# Tuning a nanobody against a DUF2283 protein

The target is a DUF2283 domain-containing protein from Chloroflexota.

Target sequence: MGRRWTQMKRGRFCRMRITRDLRVDALYIRFIDEPVGVITHRPSEDVAINYVPDGRVVGIEVLDASEYVFPAQERRIVVQNMEVVPA

Starting nanobody, numbered sequentially: EVQLQASGGGLVQAGGSLRLSCAASGSFFYINFAAWYRQSPGKERELVAKSLDGRIIYADSVKGRFTISNDAAKNTVDLQMNSLKPEDTAVYYCNAEVPIDPDDPDIGLNVWGQGTQVTVSS

The predicted pose of the binder on its target:
């Protein structure tokens, strides 16, 4: 009954940001800045997928990234059909 | 709805200790996945410590000095901070995943607490 009164400010799509955080050995891919009402689906301890209630993806987090995503010394990626902008 | 309240911040001399606490309220919740982040002036928010079911991750800059723990009796996630340095000065934020579906424990609401200021003087 009262849920129509609760409006959550929706996050806006940001420029996709890929962050390799060596301090905690994580990879994060962010699609939405300052999201509200985030739901996390965690298929494993090391992988989280964040959404907002309308289904848009907020981000993807991979912990222990040197085990699952990158060889220990590799920091390069191949990007196709996209323009890359420096941080 | 679940709400998180962070407390325990303050001013402390270098080498000192503080204990931050993040209390859940509003409904019952299980603390399987909780974290502390911090944000220093002019910097982006960074992960400090994360507690996963059976595993704990610390940022390299705090290893050996900070300890994250759960207190089931108080329903809190705590961060014990020892040997504090001026570079630990920041606003500290807690974050938790709160299950919302009893049939699917892998899905939860991602909730943030309000920040608590920690200032370490030299």
């Amino acid at each position: 009954m009262g849920r129509r009164w609760t409006q959550m400010k929706r996050g806006r799509f940001c420029r996709m940001r890929i962050t390799r955080d060596l301090r905690v050995d994580a990879l994060y891919i962010r699609f939405i800045d300052e999201p509200v009402g985030v739901i996390t689906h965690r298929p494993s301890e090391d992988v989280a997928i964040n959404y907002v209630p309308d289904g848009r993806v907020v981000g993807i987090e991979v912990l222990d990234a040197s085990e699952y995503v990158f060889p220990a010394q590799e920091r390069r990626i191949v990007v196709q059909n996209m323009e890359v902008v420096p941080a | 709805e679940v709400q998180l309240q962070a407390s325990g911040g303050g001013l402390v001399q270098a080498g000192g200790s503080l204990r931050l606490s993040c209390a859940a309220s509003g409904s019952f919740f299980y603390i399987n996945f909780a974290a502390w982040y911090r944000q220093s002036p002019g910097k982006e928010r960074e992960l400090v410590a994360k507690s996963l079911d059976g595993r704990i991750i610390y940022a390299d800059s705090v290893k050996g000095r900070f300890t994250i723990s759960n207190d089931a009796a108080k329903n809190t996630v705590d961060l014990q901070m020892n040997s504090l340095k001026p570079e630990d000065t920041a606003v500290y934020y807690c974050n938790a995943e709160v299950p919302i579906d009893p049939d699917d424990p892998d899905i939860g609401l991602n909730v943030w607490g309000q920040g608590t200021q920690v200032t370490v003087s030299s």

Every structure and binding effect here is a model's informed guess, computed rather than measured.

## Step 1: Positions 33 and 59

We change the binder's F to Y at position 33 in CDR1, and A to V at position 59 in CDR2. F33 rests against target R42, while A59 only grazes target R23 and V24.

From what the model says, the pair likely diminishes binding. The variant has no reliable pose, so the added hydroxyl and the bulkier valine both remain suspects. The starting design stays the current lead.

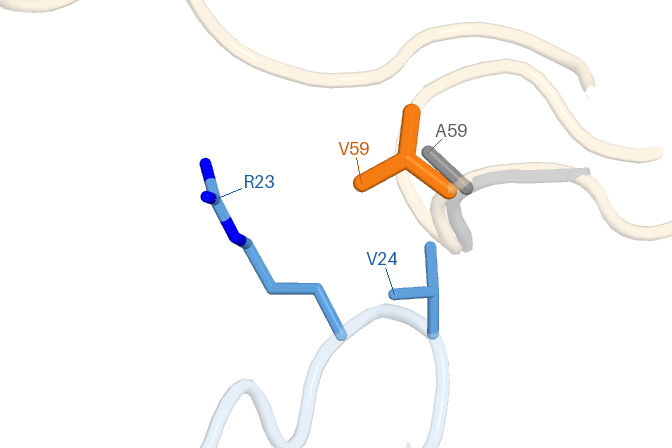
A to V at position 59 near target R23 and V24, with the old side chain gray, the new one orange and target residues blue. Only one of the repeated predictions is pictured each time, with dashes for its possible hydrogen bonds; the text goes by what most predictions agree on, which may be fewer bonds.

## Step 2: Position 110

Next is N to F at position 110, in CDR3. N110 pairs backbones with target V38, packs against it and hydrogen bonds to target T40.

Predicted recognition of the target is far poorer, with no trustworthy placement. Phenylalanine cannot make a side-chain hydrogen bond, and its ring may crowd the paired backbones.

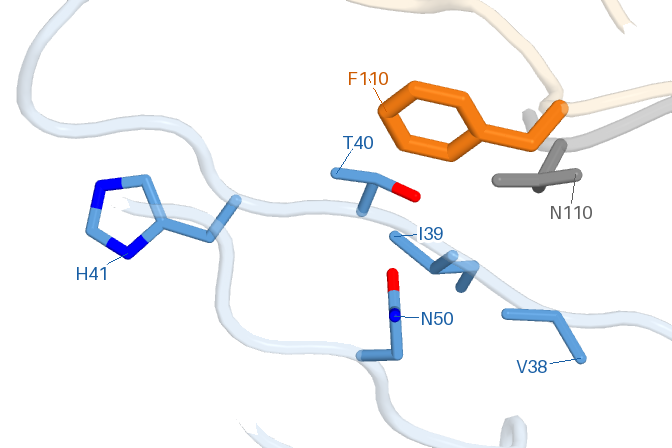
N to F at position 110, overlaid on the earlier pose, with target V38, I39, T40, H41 and N50.

## Step 3: Position 55

R to G at position 55 removes a CDR2 side chain that forms salt bridges with target D46 and D64.

The binder's modelled hold is weaker, and its position is uncertain. This acidic patch probably wants a positive partner, and glycine may also loosen the loop.

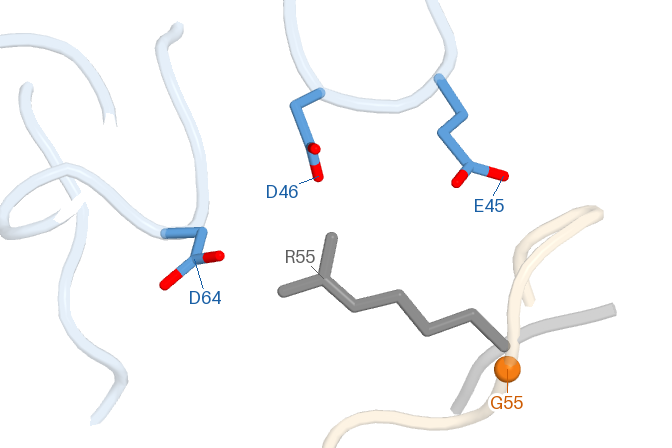
R to G at position 55, with target E45, D46 and D64.

## Step 4: Positions 52 and 54

In CDR2, L52 packs against target L63 and G54 brushes target E45. Consider L to A at position 52 with G to A at position 54, which together tend to worsen predicted binding greatly.

No dependable pose emerges. Shortening the leucine plausibly gives up a hydrophobic contact, though the two effects cannot be separated.

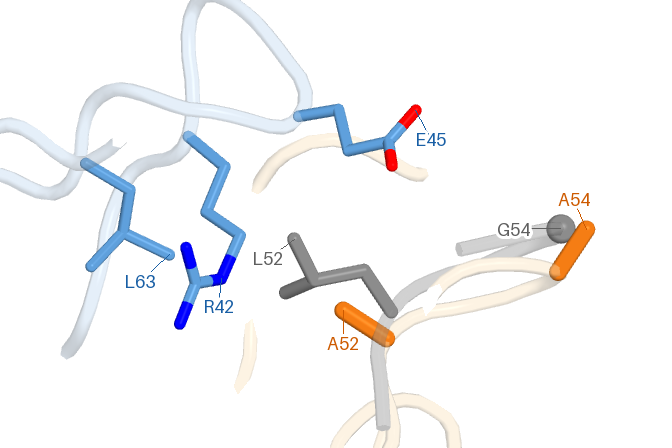
L to A at position 52 and G to A at position 54, with target R42, E45 and L63.

## Step 5: Positions 33 and 109

F to Y at position 33 returns, alongside L to F at position 109. F33 lies on target R42, and CDR3's L109 makes only glancing contact with target V38.

The two together: a worse binder, by prediction. Without a credible pose, there are no contacts to explain why.

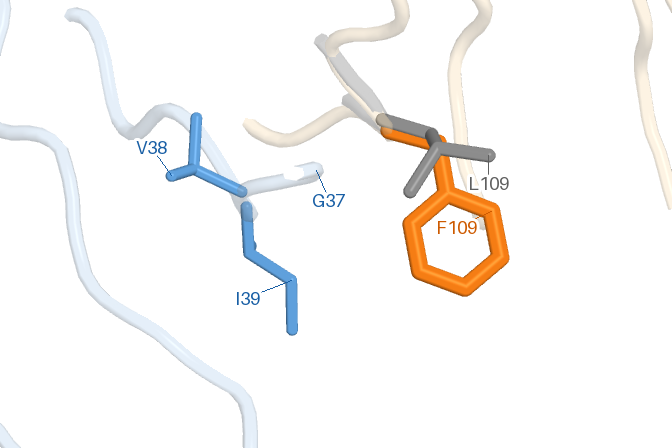
L to F at position 109, with target G37, V38 and I39.

## Step 6: Positions 55 and 106

Here we try R to Y at position 55 and D to Q at position 106. R55 bridges to target D46 and D64, while D106 in CDR3 pairs backbones with target R42 and packs against it.

The model suggests this likely diminishes binding, and it cannot place the variant with confidence. Losing the charge at 55 would fit step 3, but Q106 may contribute.

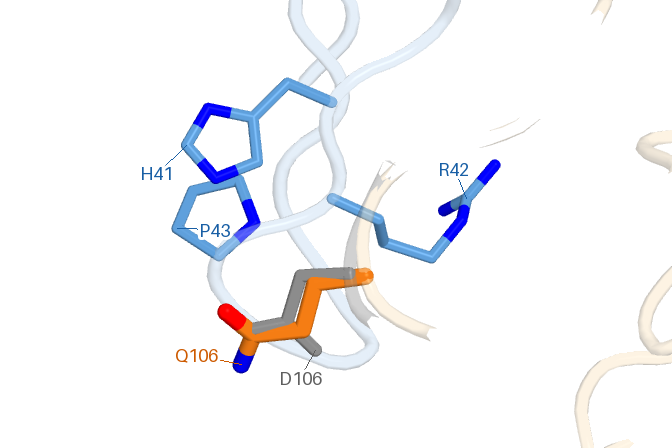
D to Q at position 106, with target H41, R42 and P43.

## Step 7: Position 50

The substitution is K to Y at position 50. This CDR2 lysine forms a salt bridge with target E61 but also sits near the like-charged target R42.

Computed recognition is poorer, and the pose is unresolved. Any relief from repulsion seems outweighed, perhaps because a rigid, neutral ring suits this spot less than a flexible lysine.

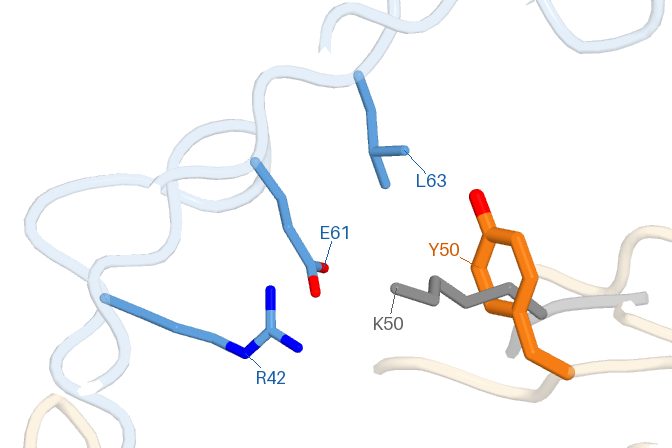
K to Y at position 50, with target R42, E61 and L63.

## Step 8: Positions 33 and 110

We combine F to Y at position 33 with N to T at position 110. F33 contacts target R42, and N110 engages target V38 and T40.

The predicted hold is much weaker, with no settled pose. Threonine is polar but shorter and branched, so it may miss asparagine's hydrogen bond. That fits step 2, although Y33 has also appeared only in variants that score below the lead.

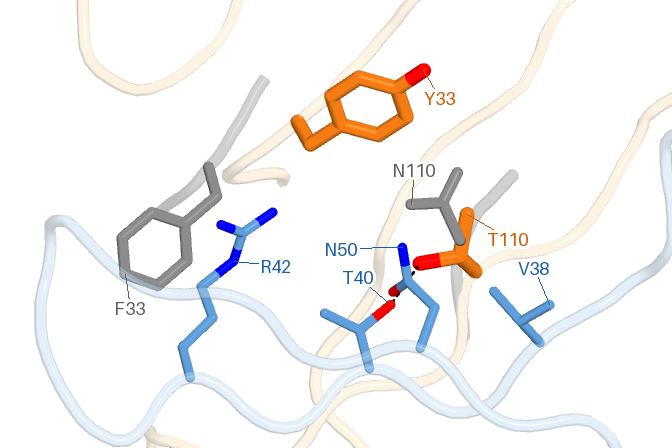
N to T at position 110 and F to Y at position 33, with target V38, T40, R42 and N50.

## Step 9: Position 54

Binder G54 scarcely reaches target E45. Consider G to R at position 54, which tends to improve predicted binding.

R54 gains a salt bridge and a backbone hydrogen bond to E45. Binder F33 and D53 now engage E45 too, and K50 packs on target L63. Two salt bridges disappear, from K50 to target E61 and from R55 to target D64. Pairing a positive charge with a nearly unused glutamate probably outweighs those losses. This variant becomes the current lead.

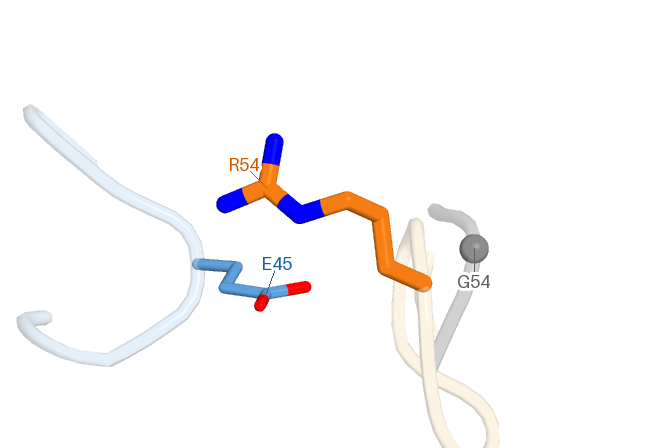
G to R at position 54, with target E45.

## Step 10: Positions 106 and 108

In CDR3, we make D to E at position 106 and G to Q at position 108. The old residues pair backbones with target R42 and T40, respectively.

This pair: essentially no change in predicted binding. Both backbone pairings survive. E106 adds a hydrogen bond to target H41 and packs on R42 and P43, while binder F33 loses contact with target E45. Extra contacts evidently need not bring a gain, and we keep the current lead.

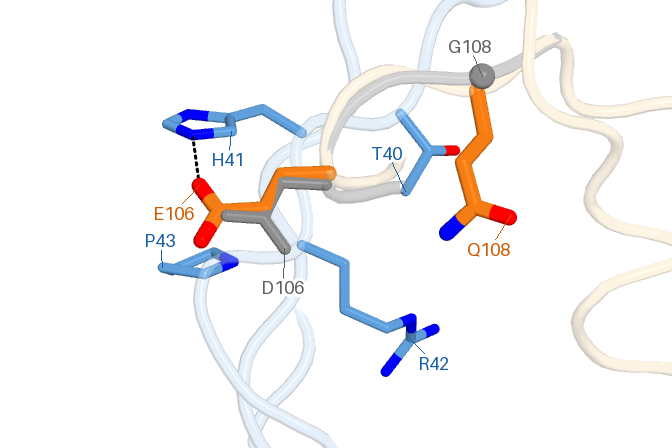
D to E at position 106 and G to Q at position 108, with target T40, H41, R42 and P43.

## Step 11: Positions 33 and 108

Now come F to V at position 33 and G to L at position 108. F33 packs on target R42 and E45, while G108 offers only its backbone to target T40.

According to the model, the combination likely enhances binding. V33 keeps the R42 contact but leaves E45, and L108 keeps the backbone bond while adding packing on R42. Binder K50 trades target L63 for its earlier salt bridge with E61. The two hydrophobic side chains may fit well along arginine's long stem, though neither earns sole credit. Both enter the current lead.

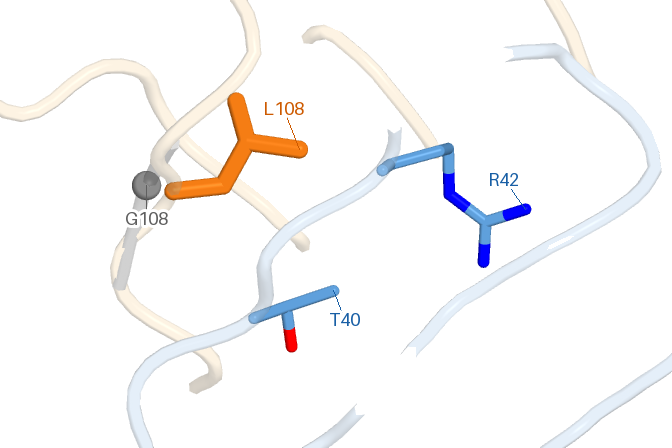
G to L at position 108, with target T40 and R42.

## Step 12: Positions 50 and 57

We try K to N at position 50 and I to V at position 57. K50 bridges to target E61 near R42, and I57 packs against target V24 and L63.

Recognition is predicted to be far poorer, with no convincing pose. Both side chains get shorter, possibly costing a salt bridge and hydrophobic packing at once.

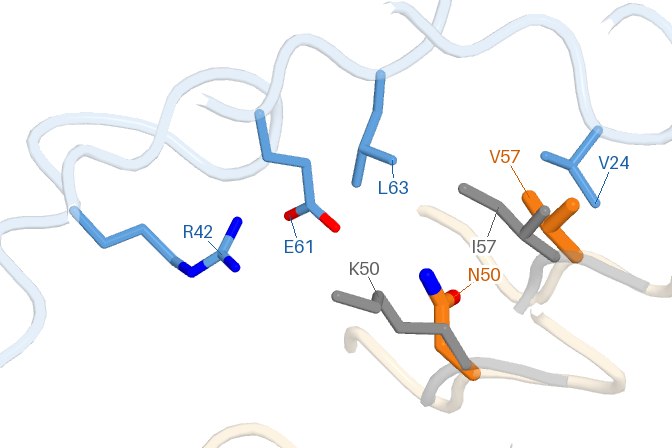
I to V at position 57 and K to N at position 50, overlaid on the earlier pose, with target V24, R42, E61 and L63.

## Step 13: Positions 33 and 97

The substitutions are V to K at position 33 and E to Y at position 97. V33 packs on target R42, while CDR3's E97 forms a salt bridge with that arginine and rests on target T40.

The computed hold is much weaker, and the placement is unreliable. Charge is a likely reason: R42 loses a negative partner and may gain a positive neighbor.

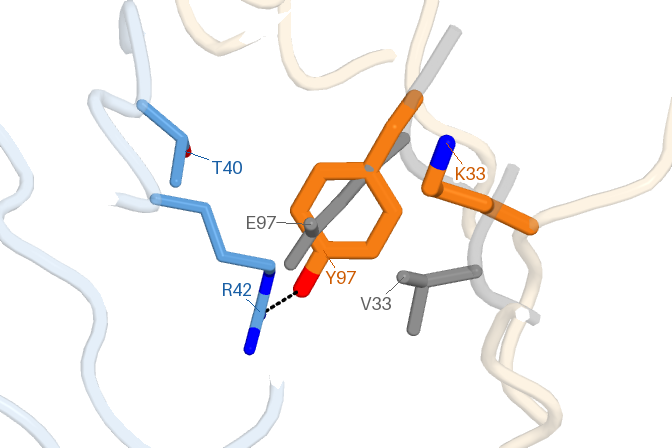
E to Y at position 97 and V to K at position 33, with target T40 and R42.

## Step 14: Positions 53 and 108

Binder D53 makes a backbone hydrogen bond to target E45 despite their like charges. L108 pairs backbones with target T40 and packs on R42. Consider D to P at position 53 with L to F at position 108, which tend to improve modelled binding.

P53 gives up the hydrogen bond and packs on E45, while F108 preserves both of leucine's contacts. Removing the repulsion, stiffening the loop or setting an aromatic ring against arginine could each help. Both substitutions join the current lead.

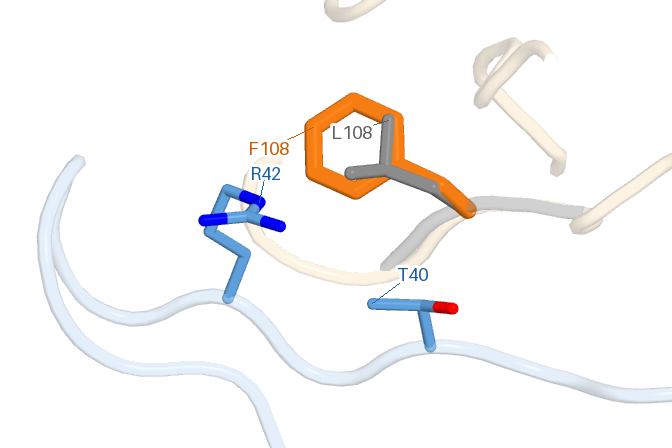
L to F at position 108, with target T40 and R42.

## Step 15: Positions 52 and 106

We make L to Y at position 52 and D to W at position 106. L52 packs on target E45 and L63. D106 pairs backbones with target R42 and packs on R42 and P43.

These substitutions: a much worse binder, as modelled. W106 retains the old contacts, and Y52 additionally reaches target R42 and hydrogen bonds to E61. Binder R55 and D60 gain salt bridges with target D64 and R23, respectively. However, framework E46 loses its packing and salt bridge with R23, and L47 leaves target V24. The larger rings may shift the binder off this framework patch.

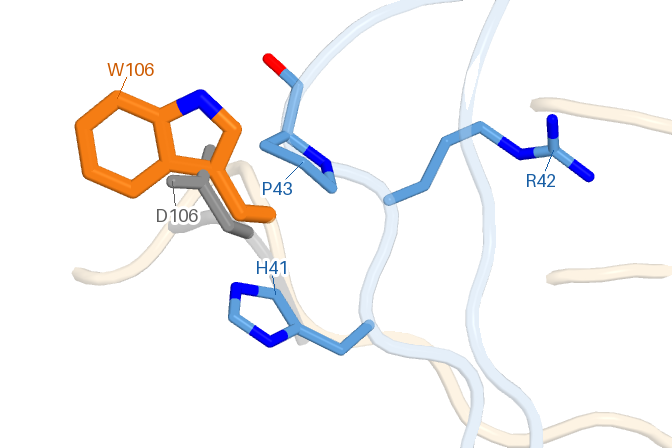
D to W at position 106, with target H41, R42 and P43.

## Step 16: Positions 52 and 106

This time it is L to D at position 52 and D to Q at position 106. Again, L52 rests on target E45 and L63, and D106 lies along target R42 and P43.

The model indicates that this likely diminishes binding sharply. D52 hardly meets L63, while Q106 keeps the old contacts and adds a hydrogen bond to P43's backbone. Binder R54 gains salt bridges with target D46 and D64, and R55 packs on L63, but binder V33, E46 and P53 lose packing. An acid beside hydrophobic L63 and acidic E45 is the likelier culprit, though it is not tested alone.

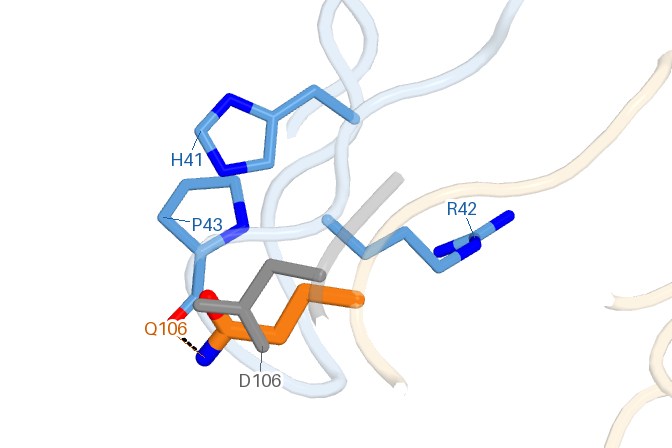
D to Q at position 106, with target H41, R42 and P43.

## What this target wants

The best design comes from step 14 and is predicted to bind far better than the start, with a confidently modelled interface. It carries V33, P53, R54 and F108.

Final sequence: EVQLQASGGGLVQAGGSLRLSCAASGSFFYINVAAWYRQSPGKERELVAKSLPRRIIYADSVKGRFTISNDAAKNTVDLQMNSLKPEDTAVYYCNAEVPIDPDDPDIFLNVWGQGTQVTVSS

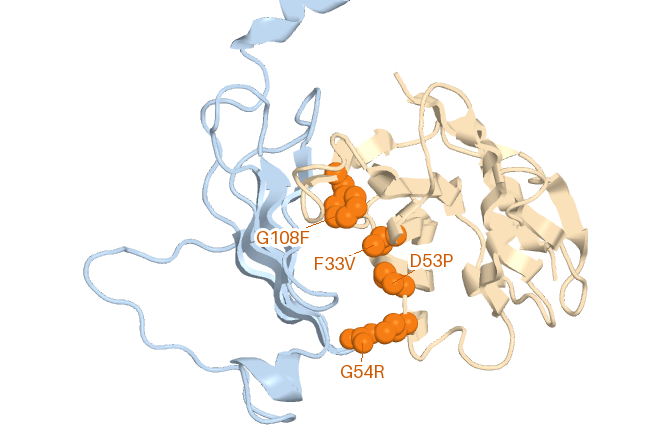
The final complex, with the target pale blue, the binder pale orange and side chains that differ from the start as orange spheres.

The predictions favor a CDR3 that pairs backbones with target V38, T40 and R42 through binder positions 110, 108 and 106. Asparagine is preferred at 110, where it also hydrogen bonds to T40, and both residues seen at 106 without a predicted loss are acidic. Target R42 appears best served by hydrophobic V33 and F108, plus negative E97.

In CDR2, they favor arginines at 54 and 55 facing target E45 and D46, a neutral residue such as proline at 53, and lysine at 50 near target E61. Aliphatic L52 and I57 cover target L63. Framework E44, E46, L47 and D60 are never substituted, but their contacts with target R17, R23, V24 and R30 look worth preserving.

The predictions discourage replacing N110 or stripping the charge from K50 or R55. With less certainty, because these come only in pairs, they also disfavor tyrosine or lysine at 33, removing the acid at 97, and swapping L52 for something tiny, aromatic or acidic.